Student: The target is a transcriptional regulator from unclassified Spirochaetota, possibly one domain of it: MKNKIMVFIIYNRAIDEEMNDLMDSLDIKYYTKWTNVTGVGTKGPNFGDHVWPGLNNVLMIVVDEKLKEDISYAIKNLREKFPAVGLKAFVLPVIDTL

The starting binder is a nanobody: QVQLQESGGGLVQPGGSLRLSCAASGSTSNFYAMGWYRQDPGKGRELVALIIGDDFERYAGSVKGRFTISRDNAKNTVYLEMSSLKPEDTAVYYCNARLIGPYNSLEEFWGQGTQVTVSS

Backbone model:
Amino acid sequence: MKNKIMVFIIYNRAIDEEMNDLMDSLDIKYYTKWTNVTGVGTKGPNFGDHVWPGLNNVLMIVVDEKLKEDISYAIKNLREKFPAVGLKAFVLPVIDTL
Amino acid sequence: QVQLQESGGGLVQPGGSLRLSCAASGSTSNFYAMGWYRQDPGKGRELVALIIGDDFERYAGSVKGRFTISRDNAKNTVYLEMSSLKPEDTAVYYCNARLIGPYNSLEEFWGQGTQVTVSS
């Protein structure tokens, strides 16, 4: 079993606790998180300043491709619970792991 | 070795109810997900219901509102309460359990299947 995917989840840090709960529900223990990052999305800028005070977090997860459906479903449920909050996930193939 | 044992299948009249159970043995870890698939003769296996963690329930559109999935983590057991059964629910029902293994790998386990027949 060598087929892996990389999932990048970019989200407003306001829902970081809920994102941690989502990772626990999936029993995903191995991930990398970047916190307090800036960016511009469809819901506007998050620059962490007095004009645009929001900030994002990014989770990167490498998992078996067969987990894609379970992760997708969990993210869909979180997005529906917080529809005004920026939350976007990107799924990429992993060609190899060294 | 992980083994899944289904029970609760059988013959029932249309409109009737059944409760399926599936107990897992041989695992030292809790499954992150457990669920039920079904298979008609000559067709592929389709998802009926899946519970991820304790909170995320997924149902096939054809069973939504009629079937309820639940789990008891202390017993490593998943249940499917089936009500308002229809002849088209006739199938072999398979228990499914999922673990996260090393390096976020998926370990997937299947039961032997239990027959549900809905017929007059």

How does it sit?

Tutor: All structures and binding effects here are computed predictions, not laboratory measurements. Numbering is sequential along each chain.

The binder's Y32 (CDR1), I52 (CDR2) and R98 (CDR3) converge on target D70, in a helix. Binder residues 56 to 58 lie along target Y73, while CDR3 reaches the strands carrying target K4 and V62 to D64.

Student: Round 1 makes Y32->P, N104->D, S105->G and L106->Y. What do the original residues touch?

Tutor: Y32 rests against target L26 and L67 and hydrogen-bonds to D70. N104 bonds to the backbone of target Y30, V62 and D64. S105 grazes target D64, and L106 covers target D64, K66 and L67. Predicted binding is much weaker, with no reliable pose. Losing the ring at 32 or placing a charge beside the target backbone could each be responsible.

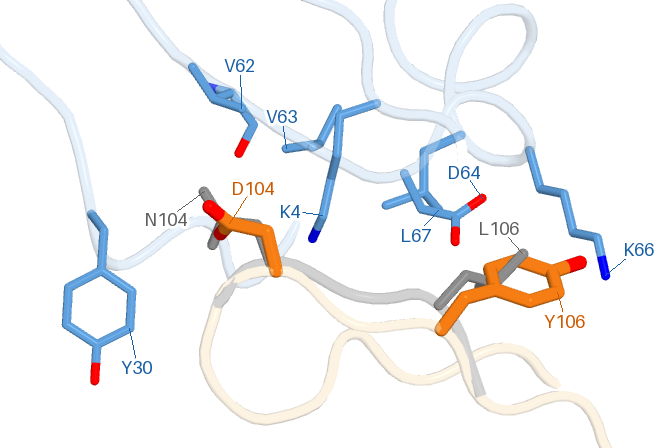
N104->D and L106->Y near target Y30, D64 and L67, with old side chains gray, new ones orange and target residues blue. These views use one predicted model apiece and draw its polar contacts as dashes; a bond that most other predictions lack is treated as absent in the text.

Student: What about L50->P, Y103->E and N104->S in round 2?

Tutor: L50 brushes target D70, Y103 bonds through its backbone to target K4, and N104 holds the target backbone. The result is far weaker predicted binding and an uncertain placement. Serine may be too short for those bonds, and proline may distort the binder's strand.

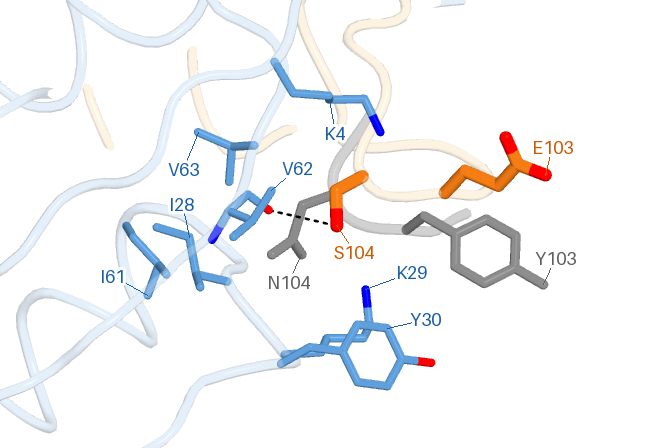
N104->S and Y103->E beside target K4, Y30 and V62.

Student: Round 3 combines Y32->V, G53->T, D55->R and F56->W.

Tutor: Y32 touches target L26, L67 and D70; G53 and D55 skim target S25; F56 lies against target S25, Y73 and N77. Predicted binding is weaker. T53 now meets target S25 and L26, and W56 reaches target L22 and A74, but V32 keeps only target L26. Contacts also shift elsewhere: E108 pairs with target K66, while N104 loses its bond to target D64. The losses around 32 may outweigh the gains.

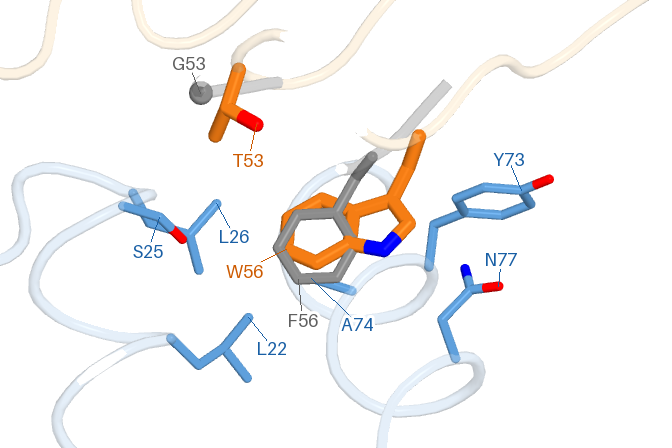
F56->W and G53->T with target L22, S25, L26 and Y73.

Student: And round 4, with I52->Y, G53->M, R98->W and I100->S?

Tutor: I52 contacts target L26 and D70, G53 is near target S25, R98 forms a salt bridge with target D70, and I100 touches target D27 and L67. Binding is predicted to be much weaker, and no dependable complex emerges. Tryptophan cannot replace the salt bridge, and the added bulk may crowd the helices.

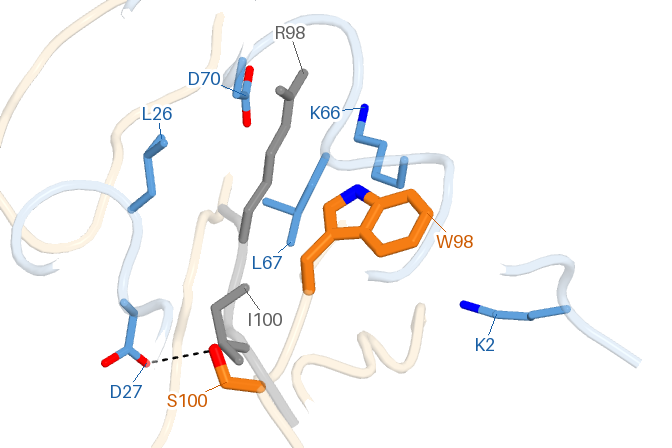
I100->S and R98->W near target D27, L67 and D70.

Student: Round 5 brings E57->D, Y103->H and N104->D.

Tutor: E57 and Y103 use their backbones to bond to target Y73 and K4, respectively, while N104 nestles against target Y30 and V63. Predicted binding comes out far weaker, without a settled pose. Aspartate at 104 is a suspect, since its side chain cannot donate hydrogen bonds as an amide does.

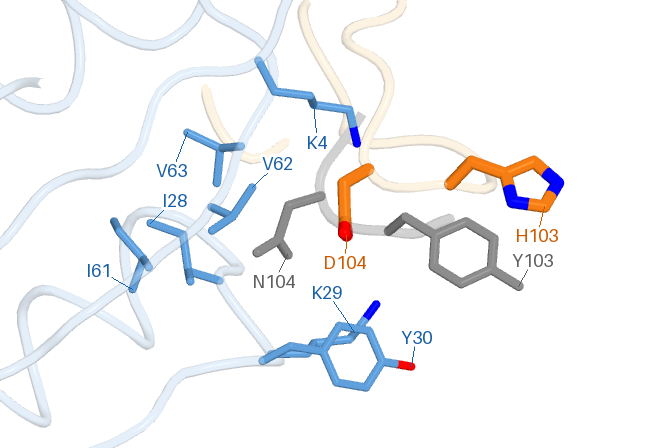
N104->D and Y103->H beside target K4, Y30 and V62.

Student: How do F56->Y, R58->K and L106->V fare in round 6?

Tutor: F56 and R58 both lean on target Y73, R58 also pairs with target E69, and L106 covers target D64, K66 and L67. Predicted binding is stronger, and this replaces the start as the current lead. Y56 adds contact with target A74, and V106 keeps its packing while gaining a backbone bond to target D64. K58 stays on target Y73 without the salt bridge. A closer fit may compensate, though no single mutation can be credited.

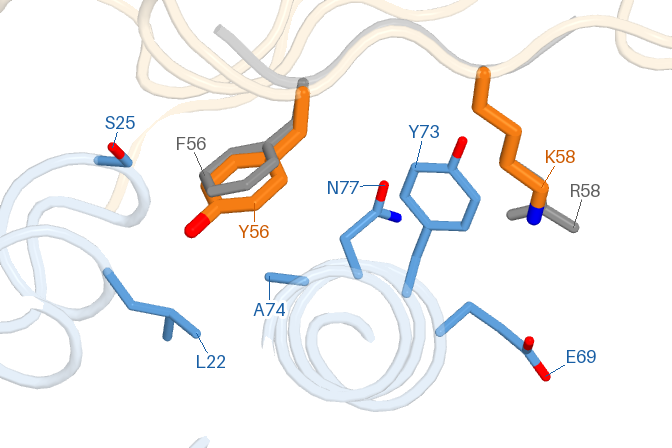
F56->Y and R58->K with target E69, Y73 and A74.

Student: Round 7 applies L50->P, D55->S, I100->F and Y103->F to that lead.

Tutor: L50 and D55 lightly touch target D70 and S25, I100 sits on target D27 and L67, and Y103 bonds to target K4. Modelled binding is much weaker, with no trustworthy placement. Proline in a strand or an oversized ring at 100 could explain it.

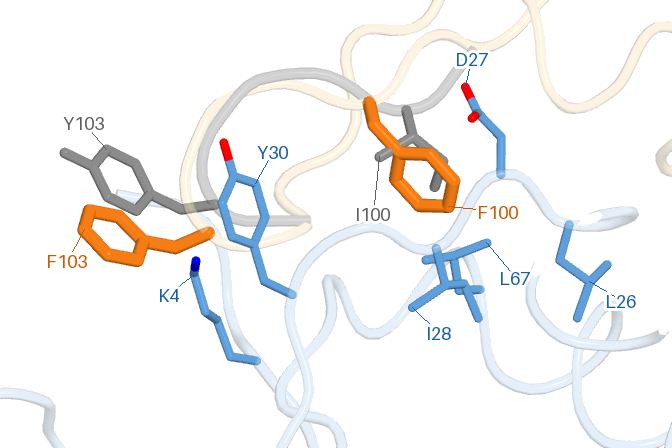
I100->F and Y103->F near target K4, D27 and L67.

Student: Round 8 is I100->R alone.

Tutor: Isoleucine lies against target D27 and L67. Replacing it makes predicted binding far weaker and leaves the pose unresolved. Despite the nearby acid, this spot apparently suits a moderately sized hydrophobic group better than a long, charged one.

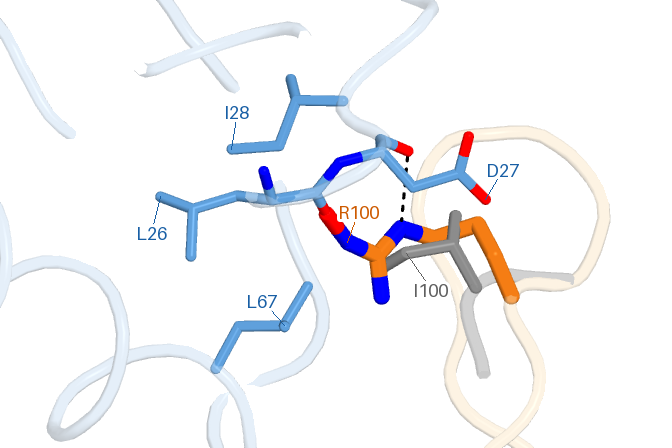
I100->R among target L26, D27, I28 and L67.

Student: What does S105->N do in round 9?

Tutor: Serine only grazes target K2 and D64. Predicted binding is about the same, so the mutation is not kept. N105 gains a hydrogen bond to target K4, which may merely replace bonds to water.

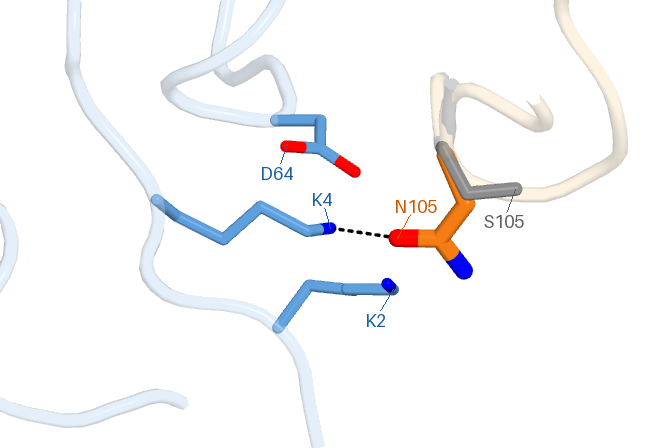
S105->N beside target K2, K4 and D64.

Student: And Y32->F in round 10?

Tutor: Tyrosine packs against target L26, L67 and D70 and hydrogen-bonds to that aspartate. Predicted binding becomes much weaker, with no convincing pose. Only the hydroxyl is removed, suggesting its bond matters. Yet round 3 retains a pose with valine here, so the cost probably depends on the surrounding residues.

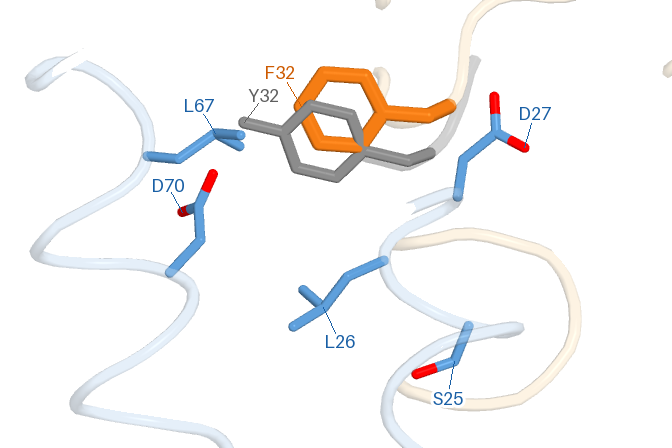
Y32->F with target L26, L67 and D70.

Student: Round 11 makes Y32->R, G53->A and N104->A.

Tutor: Y32 bonds to target D70, G53 skims target S25, and N104 bonds to target Y30 and V62. Far weaker binding is predicted, and the placement is uncertain. Disturbing both hydrogen-bonding sites together is a plausible cause.

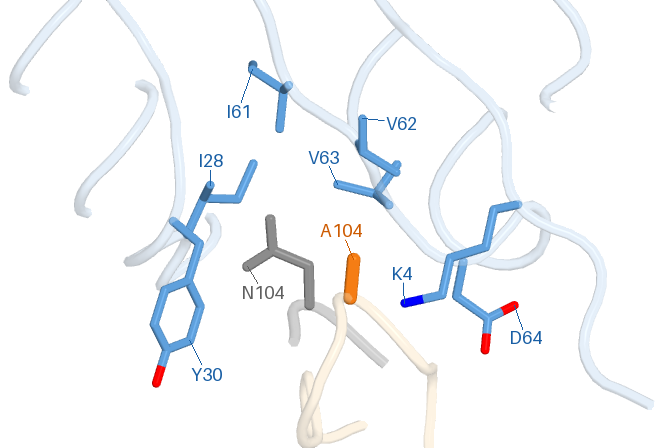
N104->A laid onto the earlier design's pose, near target Y30 and V62.

Student: Round 12 has G53->L, K58->T, R98->Y and N104->D.

Tutor: In order, the old residues meet target S25, Y73, D70 and the backbone around target Y30. Predicted binding is much weaker, with no reliable arrangement. Removing the salt bridge at 98 and the amide at 104 probably contributes.

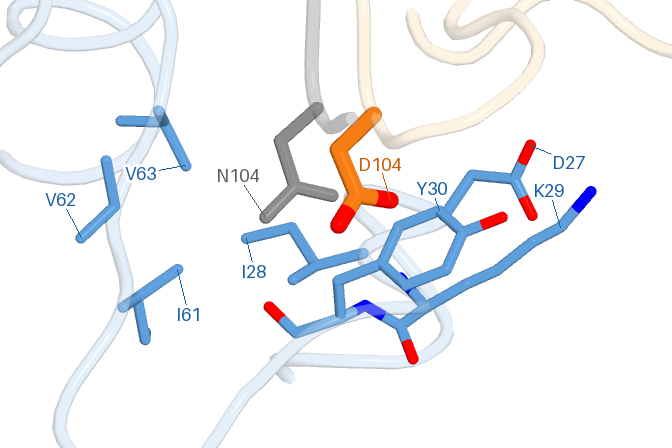
N104->D overlaid on the earlier design's pose, beside target K29, Y30 and V62.

Student: What of Y32->I, I100->Y and N104->Y in round 13?

Tutor: Y32 and I100 share target L67, and N104 fits against target Y30 and V63. The variant shows far weaker predicted binding and no clear pose. Rings may be too bulky at 100 and 104, and isoleucine lacks the hydroxyl of Y32.

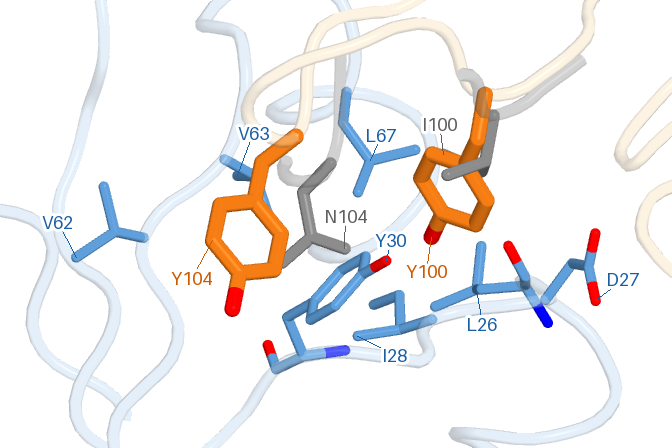
N104->Y and I100->Y placed on the earlier design's pose, with target D27, Y30 and L67.

Student: Round 14 tries Y56->L.

Tutor: The tyrosine spans target S25, Y73, A74 and N77. With leucine, predicted binding is stronger, making this the current lead. L56 gives up target S25 but keeps the rest. The contacts alone don't explain the gain; perhaps leucine fits the helix surface more comfortably.

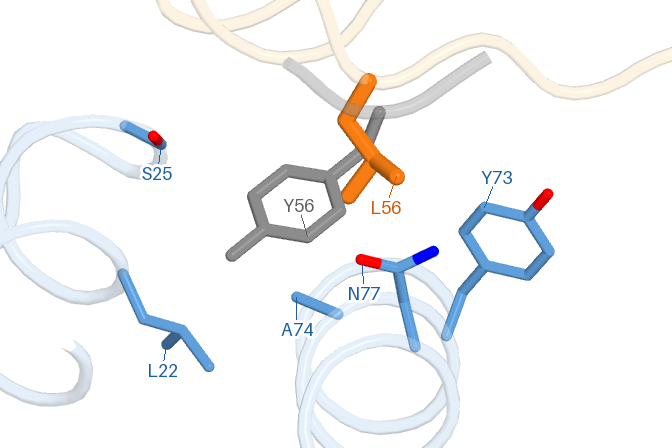
Y56->L against target Y73, A74 and N77.

Student: Round 15 combines F31->I, N104->G, S105->N and E108->Q.

Tutor: F31 and E108 make no lasting target contact, S105 brushes target K2, K4 and D64, and N104 holds the target backbone. Predicted binding is much weaker, and the pose is unresolved. Since S105->N is neutral in round 9, suspicion falls on glycine, which removes the amide and may loosen the loop.

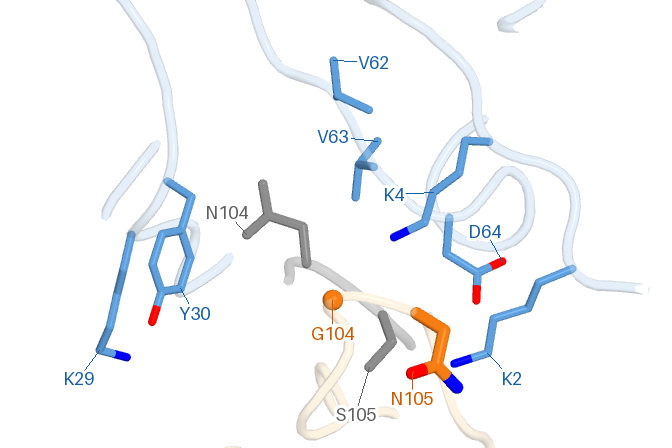
N104->G and S105->N laid onto the earlier design's pose, near target K4, Y30 and D64.

Student: And E57->T in round 16?

Tutor: E57 bonds to target Y73 through its backbone. Predicted binding is essentially unchanged, and the current lead stays. T57 makes the same bond, so the side chain seems to matter little.

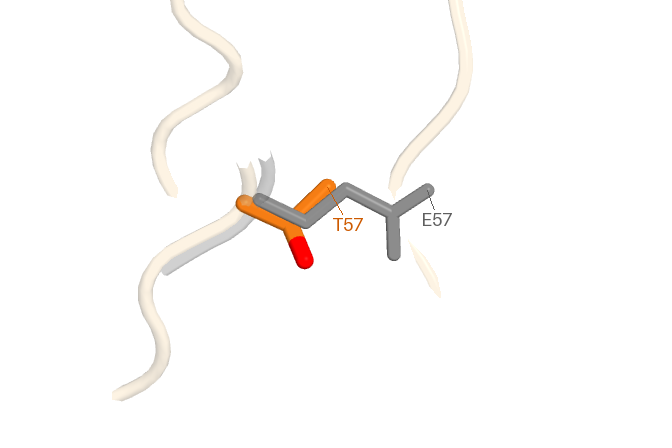
E57->T, with no target residue close enough to draw.

Student: Round 17 makes I100->L, P102->R, N104->Q and S105->D.

Tutor: I100 touches target D27 and L67, P102 has no consistent partner, N104 bonds to target Y30, V62 and D64, and S105 skims target K2, K4 and D64. Stronger binding is predicted, and all four mutations enter the current lead. L100 shifts to target I28, while R102 finds no steady contact. Q104 keeps the old bonds and adds one to the backbone of target K29. D105 rests on target K2 and forms a salt bridge with K4, although the target's like-charged D64 is close. The longer amide and the charge pair may both help, but neither is tested alone.

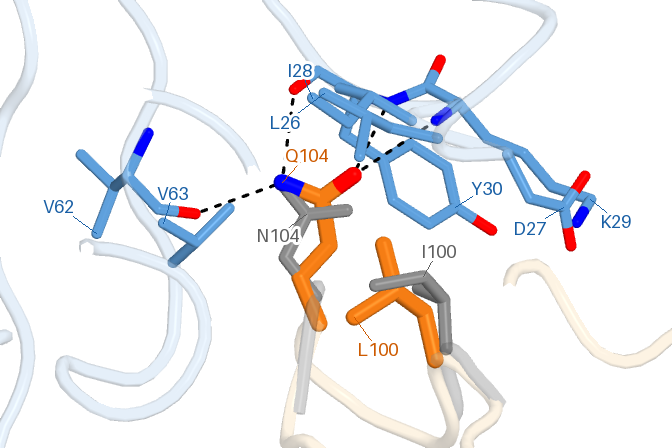
N104->Q and I100->L with target I28, K29, Y30 and V62.

Student: How about V106->Y in round 18?

Tutor: Valine covers target D64, K66 and L67, with a backbone bond to D64. Predicted binding holds about level, so valine stays. Y106 adds a backbone bond to target K2 and releases target L67, which the binder's L100 picks up. These exchanges may cancel out.

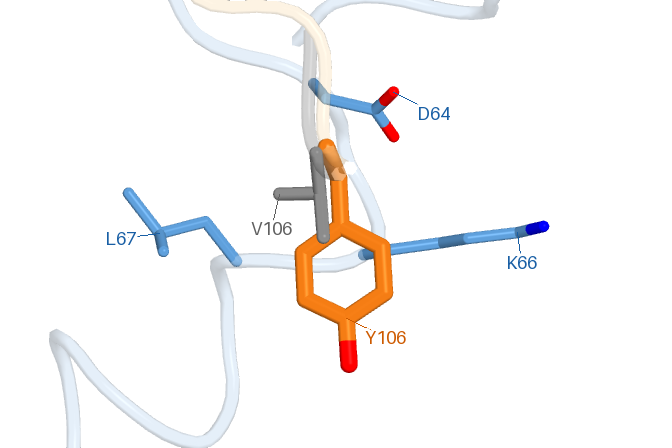
V106->Y beside target D64, K66 and L67.

Student: Round 19 brings I52->R, L100->V and V106->K.

Tutor: I52 contacts target L26 and D70, L100 meets target I28, and V106 lies on target D64, K66 and L67. Predicted binding is far weaker, without a credible pose. Putting charges into packing positions, one beside target K66, may be the cause.

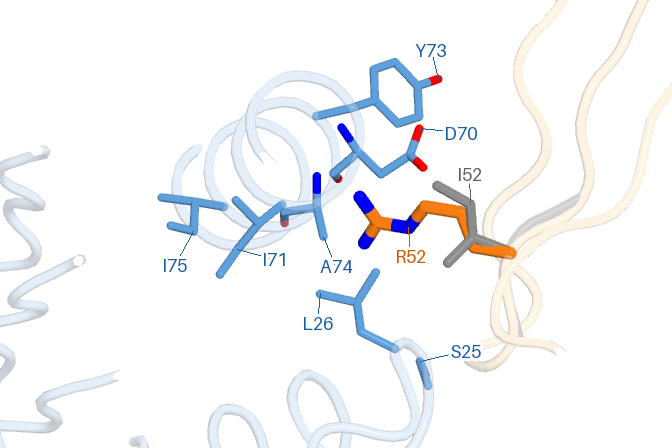
I52->R overlaid on the earlier design's pose, near target L26, D70 and Y73.

Student: Which design is best overall?

Tutor: The round 17 design, with far stronger predicted binding than the start and a confidently modelled interface. It carries F56->L, R58->K, I100->L, P102->R, N104->Q, S105->D and L106->V: QVQLQESGGGLVQPGGSLRLSCAASGSTSNFYAMGWYRQDPGKGRELVALIIGDDLEKYAGSVKGRFTISRDNAKNTVYLEMSSLKPEDTAVYYCNARLLGRYQDVEEFWGQGTQVTVSS

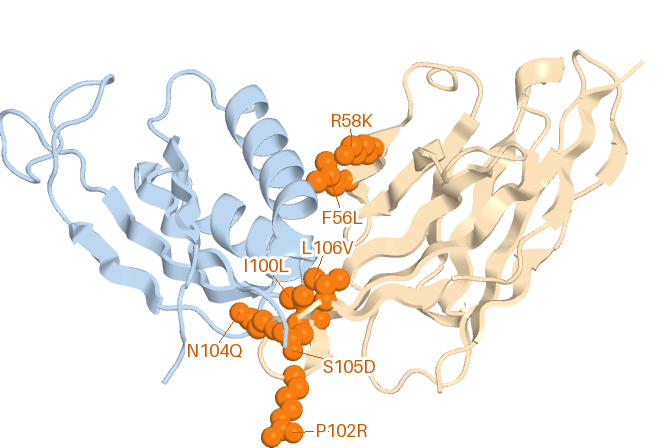
The final complex, with the target pale blue, the binder pale orange and side chains that differ from the start as orange spheres.

Student: So what does this target want from a binder?

Tutor: The predictions favor tyrosine at 32 and arginine at 98 facing target D70, with I52 packed alongside, though only Y32 is tested alone. They favor leucine at 56 against target Y73, A74 and N77, and leucine or isoleucine at 100. At 104 they favor an amide, glutamine or asparagine, to bond with the target backbone, and aspartate at 105 can pair with target K4. Position 57 tolerates threonine, and 106 accepts valine, leucine or tyrosine.

They argue against removing the hydroxyl at 32 or putting arginine at 100. On the less direct evidence of combined mutations, they also disfavor losing the amide at 104, proline at 50, and bulky replacements at 52 or 98.